Side-chain chemistry of a minibinder against a MADS-box protein

An exposed β-strand poses a particular chemical problem: its backbone offers hydrogen bonds, but a partner must make them in competition with water while also accommodating the side chains nearby. At this site on a rosid MADS-box domain-containing protein, the strand lies beside a helical surface that mixes nonpolar groups with positively charged ones. The binder is a 78-residue miniprotein. All structures and changes in binding described here come from computation, not experiment.

Target sequence: MGRVKIQMRKIVDRQQRNIAFAKRKSGLLKKAYELFILCDVQMVLIFFSPSGKLFMFDTKTRYCFLVKTLFKSHL

Starting binder: HNNVPPTPPIHVKKKKLTKKERKKILRKLKQLVEETVDEFLEDLGGNVKATVNIYELNKEPDKLRIVVIIKFKEVPPQ

Predicted starting complex, target first:
């Protein structure tokens, strides 16, 4: 009974971590950009993921950079 | 009804922030970052810690520049 629920959570952990990280990062970046627009607050946000990937977001340019592959991202 | 235009005044390019307004913005940003990190840790399910550092780089009255560093790290089970 309880073992089935525990197994389901274990199976989801790794893949769900990547999805959740991207979702939470995007939400934070959106709010950071809103502060830039409303209050002229310039921010650079730097994230180190649990897997060691580095992401950098600059509210002035809206660029989000991944260490292995750098992509321009609009939020 | 107040008809405050969304456009800035003709001669002012930058918004000047008071010391009090600056503190409010930093407090809101800290709260936002902490809430987001807490949600992320909840989704990650256990063996991850986060550190958050917020640095104010510039104290000019017409600018507020901030660096936010969020580091997630797996920790060994204890």
């Amino acid at each position: 009974m309880g073992r089935v629920k525990i197994q389901m959570r274990k199976i989801v952990d790794r893949q769900q971590r990547n999805i959740a990280f991207a979702k939470r990062k995007s939400g934070l970046l959106k709010k950071a950009y809103e502060l830039f627009i409303l209050c002229d607050v310039q921010m650079v946000l730097i994230f180190f993921s649990p897997s060691g990937k580095l992401f950098m977001f600059d509210t002035k340019t809206r660029y989000c950079f991944l260490v292995k592959t750098l992509f321009k991202s609009h939020l | 009804h107040n008809n405050v235009p969304p456009t800035p005044p003709i001669h002012v390019k930058k918004k000047k922030l008071t010391k009090k307004e600056r503190k409010k913005i930093l407090r809101k940003l800290k709260q936002l970052v902490e809430e987001t990190v807490d949600e992320f840790l909840e989704d990650l399910g256990g063996n991850v810690k986060a550190t958050v550092n917020i640095y104010e780089l510039n104290k000019e009255p017409d600018k507020l520049r901030i660096v936010v560093i969020i580091k997630f790290k797996e920790v060994p089970p204890q």

In the starting model, the binder's second strand pairs with the target strand through backbone hydrogen bonds to Q42, V44, I46 and F48. The binder's helix runs across target F21, L28, L35 and V41, and its E39 and D43 form salt bridges with target R24. Every substitution is in the binder, and each mutant is built from and compared with the current lead, initially the starting design.

1. Introducing E39->K/I69->F/F72->G gives a large predicted decline in binding. No reliable bound arrangement emerges, so only the old contacts can be examined. Binder E39 pairs with target R24, which a lysine would be expected to repel. Binder I69 rests on target I46 and F48, and binder F72 covers target F21, F48, S49 and P50, a surface glycine cannot fill. Any of the three substitutions may contribute, and none is kept.

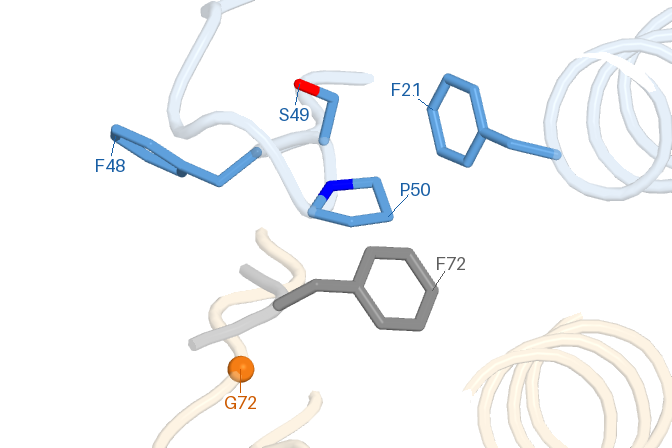
The F72->G site with target F21, F48, S49 and P50, showing the old side chain in gray, the new in orange and target residues in blue. Each close-up shows one of several predicted models, with close polar atoms joined by dashes; some don't hold up in repeat predictions, and the text doesn't count them.

2. Predicted binding after D43->E/F72->L is on par with that of the current lead, which stays. Glutamate keeps the salt bridge to target R24 but gives up contact with A20. Leucine loses the packing against target F48 and S49, yet still meets F21 and P50 and retains the backbone hydrogen bond to F48. Preserving charge at one position and nonpolar bulk at the other appears sufficient.

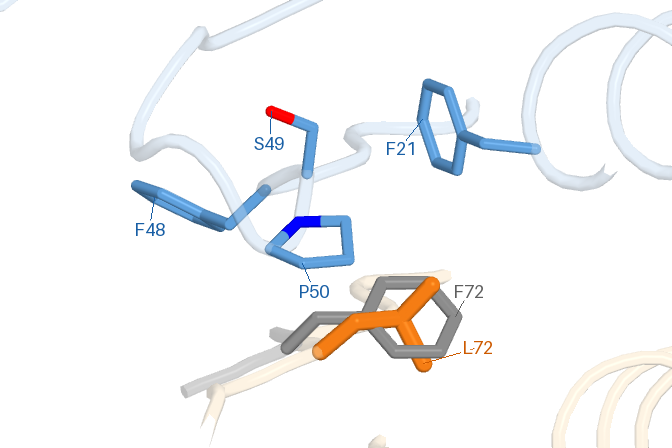
F72->L beside target F21, F48, S49 and P50.

3. Once L29->A/L64->F is introduced, the modelled interaction persists essentially unaltered. Alanine only grazes target L35 and M43, which leucine contacts fully, while phenylalanine reproduces the old packing against target V41 and the backbone bond to Q42. Binder L44 also gains contact with target F21. Either leucine 29 contributes little or its loss is offset; the pair is not adopted.

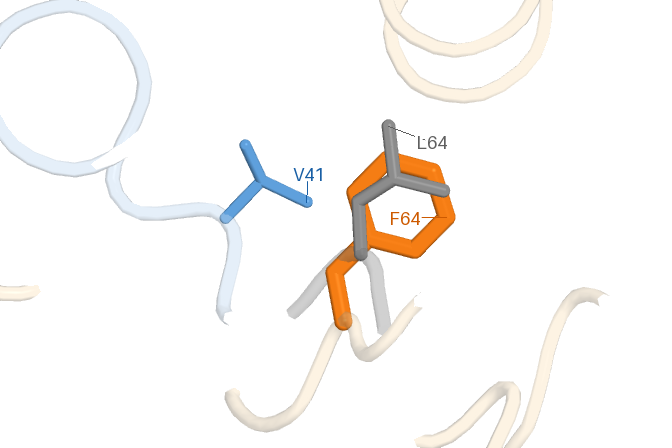
L64->F beside target V41.

4. Carrying R65->Y/E74->Q, the mutant is predicted to bind much like the current lead. Tyrosine still lies against target Q42 but lacks the arginine's hydrogen bond, and glutamine gives up the salt bridge to target R17. Binder L44 picks up target P50 as binder F72 loses S49. The two polar links seem to be worth little, perhaps because water competes well for such groups. The lead is unchanged.

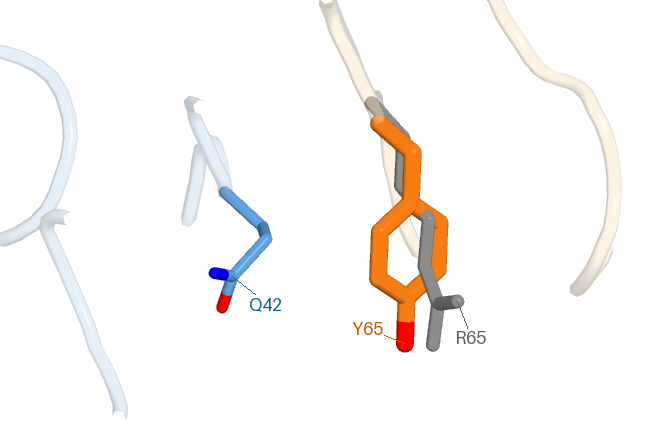
R65->Y beside target Q42.

5. With L44->Q/V67->L comes a predicted improvement in binding. Glutamine keeps the leucine's contact with target R17 and adds a hydrogen bond to that residue's backbone. On the strand, the longer L67 settles onto target V44 and I46, which valine hardly reaches, although binder I69 loses I46. Both the new bond and the fuller packing could help, and their shares cannot be separated. This mutant becomes the current lead.

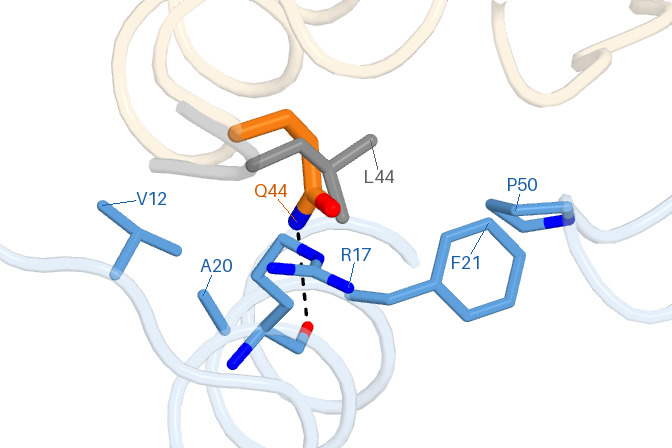
L44->Q among target V12, R17, A20, F21 and P50.

6. Computed binding after E39->Q/D43->N is far worse than that of the current lead. The amides resemble the acids in shape but carry no charge, so both salt bridges to target R24 disappear. Binder Q39 still lies against that arginine, N43 is left only brushing target A20 and R24, and the binder shifts on the target. Leaving R24 without a countercharge is the likely cause, and the substitutions are dropped.

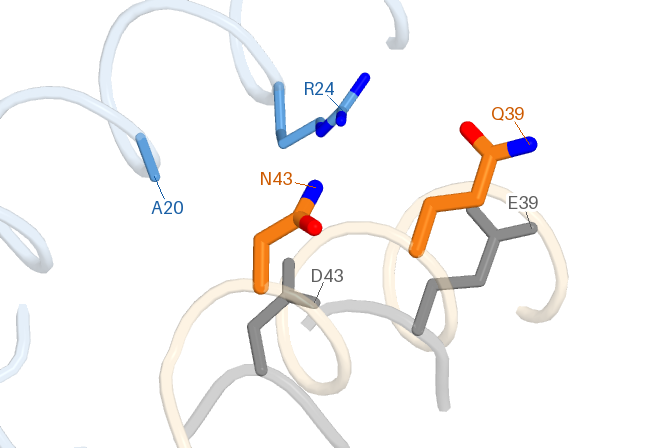
D43->N and E39->Q with target A20 and R24.

7. Once F40->M is introduced, the predicted interaction strengthens. Methionine preserves the phenylalanine's contacts with target F21 and R24 and extends to K25. Arginine and lysine have nonpolar stems beneath their charged tips, and a flexible side chain may follow those stems better than a rigid ring does. The gain belongs to this substitution alone, and M40 is carried forward.

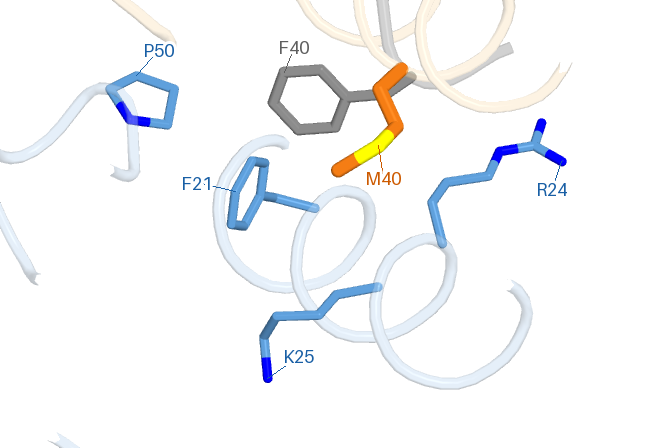
F40->M among target F21, R24, K25 and P50.

8. Carrying L64->G/R65->K, the mutant is expected to bind no differently from the current lead. Glycine loses both the packing on target V41 and the backbone bond to Q42, while lysine lies against Q42 as arginine does. This end of the paired strand seems to tolerate some fraying. Neither substitution is retained.

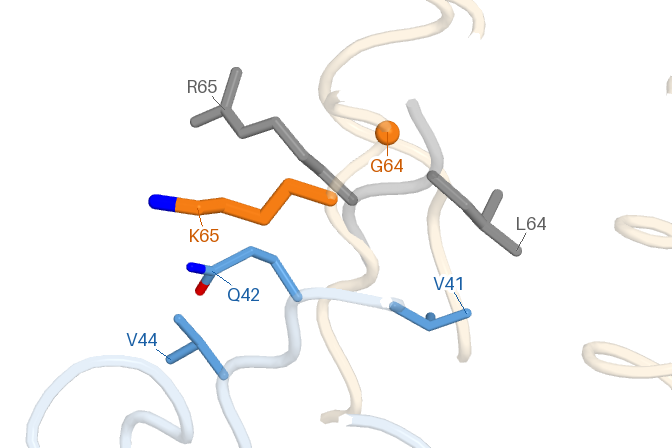
L64->G and R65->K with target V41, Q42 and V44.

9. Introducing E39->Q alone gives no appreciable shift in predicted binding, and the lead stays. Glutamine remains against target R24 and exchanges the salt bridge for a hydrogen bond, with binder D43 still available as a countercharge. Set beside mutant 6, which lacks M40, this suggests that the damage there comes from losing D43 or from losing both acids together.

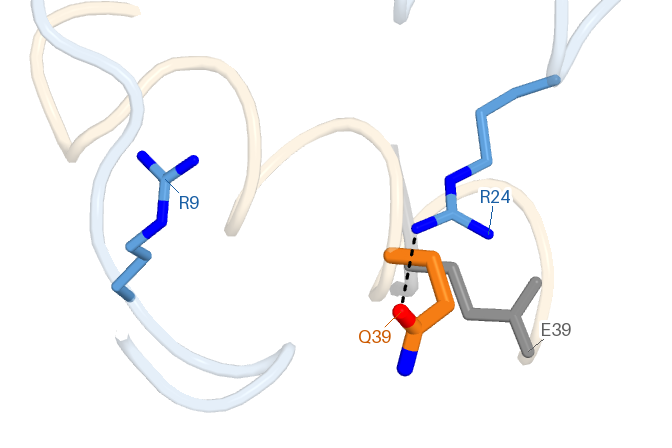
E39->Q with target R9 and R24.

10. Predicted binding after E42->Y/V68->K is far worse than that of the current lead. Tyrosine finds target M8 from a position that previously has no lasting contact. Lysine keeps the backbone bonds to target V44 and I46 but loses the valine's packing on L45. Placing a charge on this nonpolar stretch is the more plausible cause, though the tyrosine cannot be excluded. Both are discarded.

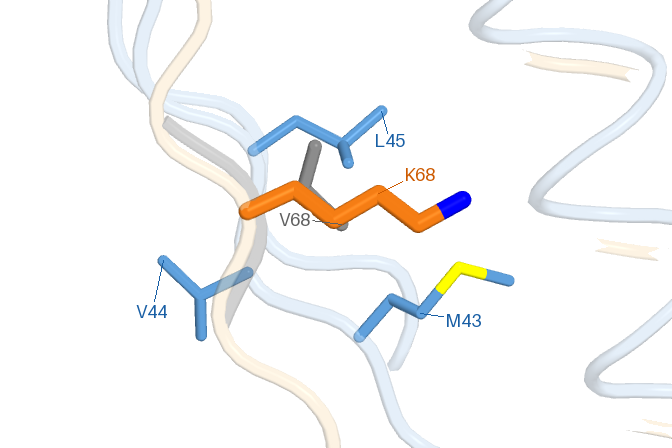
V68->K beside target M43, V44 and L45.

11. Once K63->E is introduced, the computed interaction remains about as strong. The loop lysine only skims target Q42, and glutamate makes no persistent contact. The charge reversal probably goes unnoticed because this position is peripheral, and the lead keeps K63.

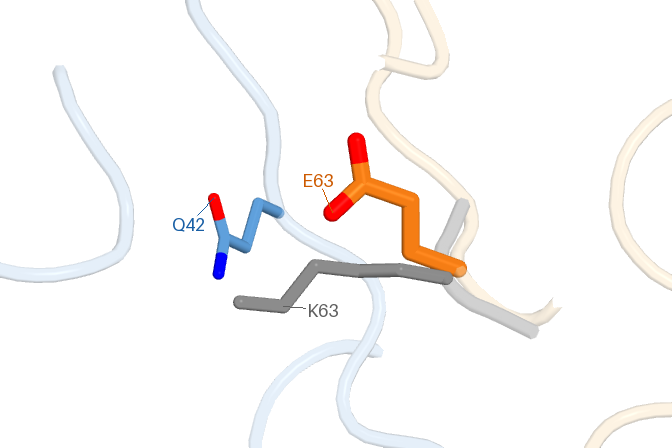
K63->E near target Q42.

12. Carrying E74->L, the mutant is predicted to be comparable to the current lead and does not replace it. In the lead's model, binder E74 pairs with target R14 rather than R17; leucine forfeits that bridge and only just reaches target P50. As with the glutamine in mutant 4, the result suggests that this salt bridge is dispensable.

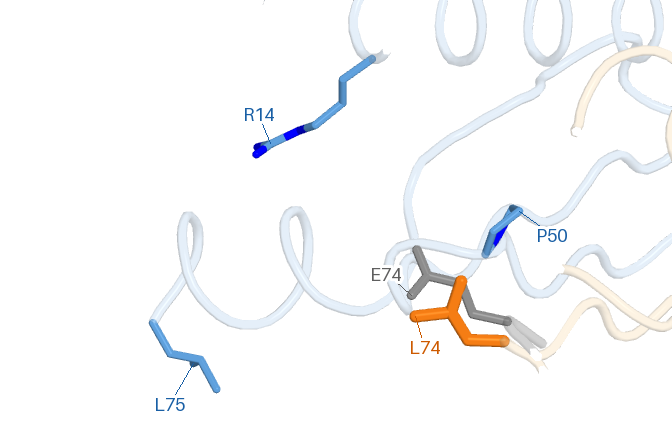
E74->L with target R14, P50 and L75.

13. Introducing K28->Y/K71->R brings an improvement in predicted binding. Binder K28 has no stable target contact, whereas tyrosine lays its ring on target L35. Arginine 71 lies against target F48, as the lysine does. The added nonpolar contact is the more visible explanation, but neither substitution is tested alone. Both enter the current lead.

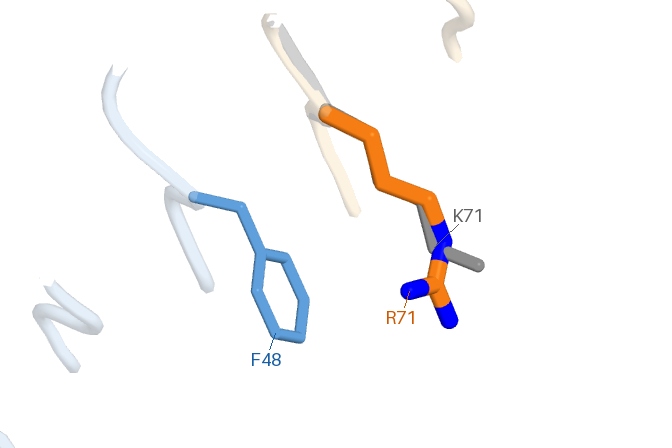
K71->R beside target F48.

14. Modelled binding after P9->I/G46->P/I70->F is better than that of the current lead. Phenylalanine keeps the backbone bonds to target I46 and F48 and the contact with F47, and also reaches target L28 and L45, spanning helix and strand. Binder I66 meanwhile loses target V41, and binder E74 loses P50. The ring plausibly fills nonpolar space that isoleucine leaves open. Loop positions 9 and 46 have no regular target contact before or after, but could act through the binder's conformation. All three are carried forward.

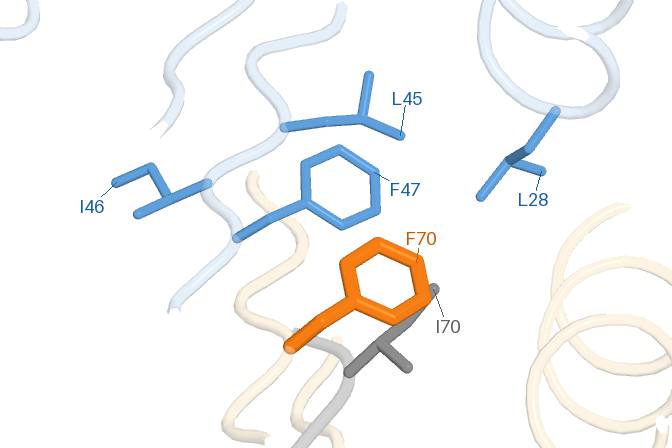
I70->F among target L28, L45, I46 and F47.

15. Once Q44->D/L64->S is introduced, the predicted interaction weakens sharply. Aspartate forms a salt bridge with target R17 but loses the glutamine's bond to its backbone and the contact with P50. Serine loses target V41 and the backbone bond to Q42. Gains elsewhere, including a bridge from binder R65 to target D58, do not compensate. Since glycine at 64 is tolerated in mutant 8, suspicion falls on position 44, where a short charged group may suit the surroundings poorly. The lead stands.

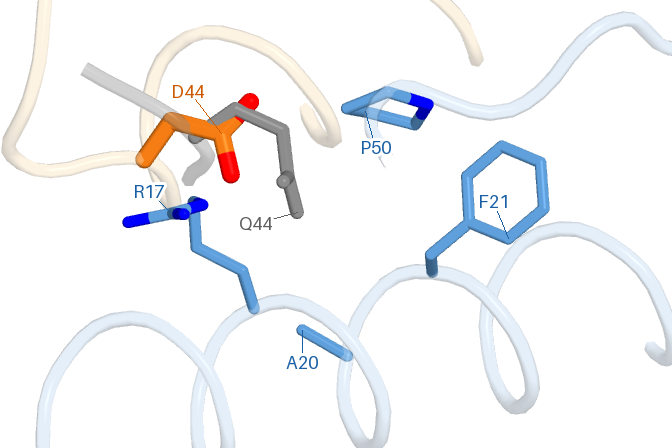
Q44->D among target R17, A20, F21 and P50.

16. Carrying L32->M/L67->W/F72->G, the mutant is predicted to be a much weaker binder than the current lead and is set aside. Methionine preserves the contacts with target L28 and K31. Tryptophan moves from target V44 and I46 to I46 and F48, while glycine loses the packing on target F21, S49 and P50 and the backbone bond to F48. The binder repositions, and its backbone bonds from I66 to target Q42 and from V68 to target V44 also break. F72->G recurs from mutant 1, making it a suspect, but the bulky tryptophan could also disturb the pairing.

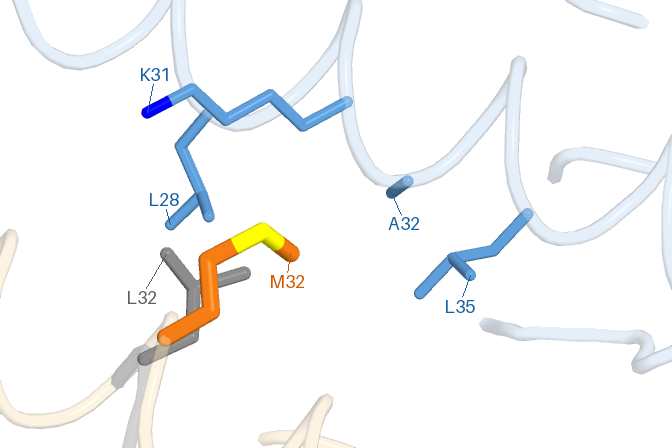
L32->M among target L28, K31, A32 and L35.

17. Introducing Q44->P produces a steep decline in predicted binding. Proline scarcely meets target R17, and both the hydrogen bond to its backbone and the contact with target P50 vanish. Lacking a backbone NH, proline may also distort the binder's helix. This single substitution shows that position 44 is sensitive, and the lead retains glutamine.

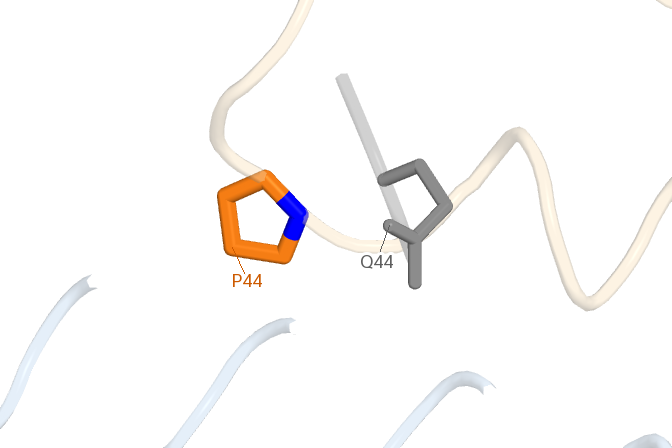
Q44->P, with the old binder superimposed on the new pose and no target residue near enough to draw.

18. Predicted binding after D43->Y/I66->F is worse than that of the current lead. Tyrosine keeps contact with target A20 but replaces the salt bridge to R24 with a hydrogen bond. Phenylalanine retains the backbone bonds and the contact with target M43 and adds V41, while binder Q44 loses target P50. Losing the charge at 43 would fit mutants 2 and 6, although crowding by the ring at 66 remains possible. The pair is not kept.

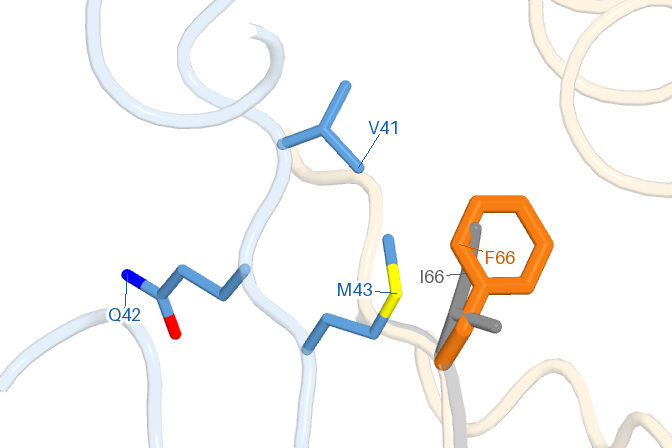
I66->F beside target V41, Q42 and M43.

The best design overall is mutant 14, which differs from the start by P9->I/K28->Y/F40->M/L44->Q/G46->P/V67->L/I70->F/K71->R. Its interface is modelled with confidence, and it is predicted to bind far better than the starting design.

Final binder: HNNVPPTPIIHVKKKKLTKKERKKILRYLKQLVEETVDEMLEDQGPNVKATVNIYELNKEPDKLRILVIFRFKEVPPQ

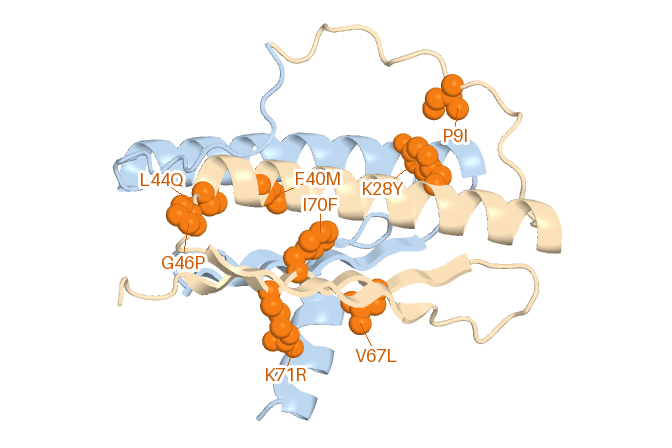
The final complex, with the target pale blue, the binder pale orange and side chains that differ from the start as orange spheres.

The predictions favor a binder whose strand, from positions 66 to 72, pairs with the target's backbone and covers the adjoining nonpolar surface. The preferred side chains, each judged alongside other substitutions, are leucine at 67 over target V44 and I46, valine at 68 on L45, phenylalanine at 70 across L28, L45 and F47, and phenylalanine or leucine at 72 against F21 and P50. On the binder's helix they favor flexible methionine at 40 for target F21, R24 and K25, neutral glutamine at 44 for the backbone of R17, an acid at 43 facing R24, and probably tyrosine at 28 on L35.

Binder positions 63 to 65 and 74 appear permissive, and 39 accepts glutamine while D43 remains. The predictions argue against proline at 44 and against neutralizing both acids that face target R24. With less certainty, they also disfavor aspartate at 44, lysine at 39 or 68, tryptophan at 67 and glycine at 72.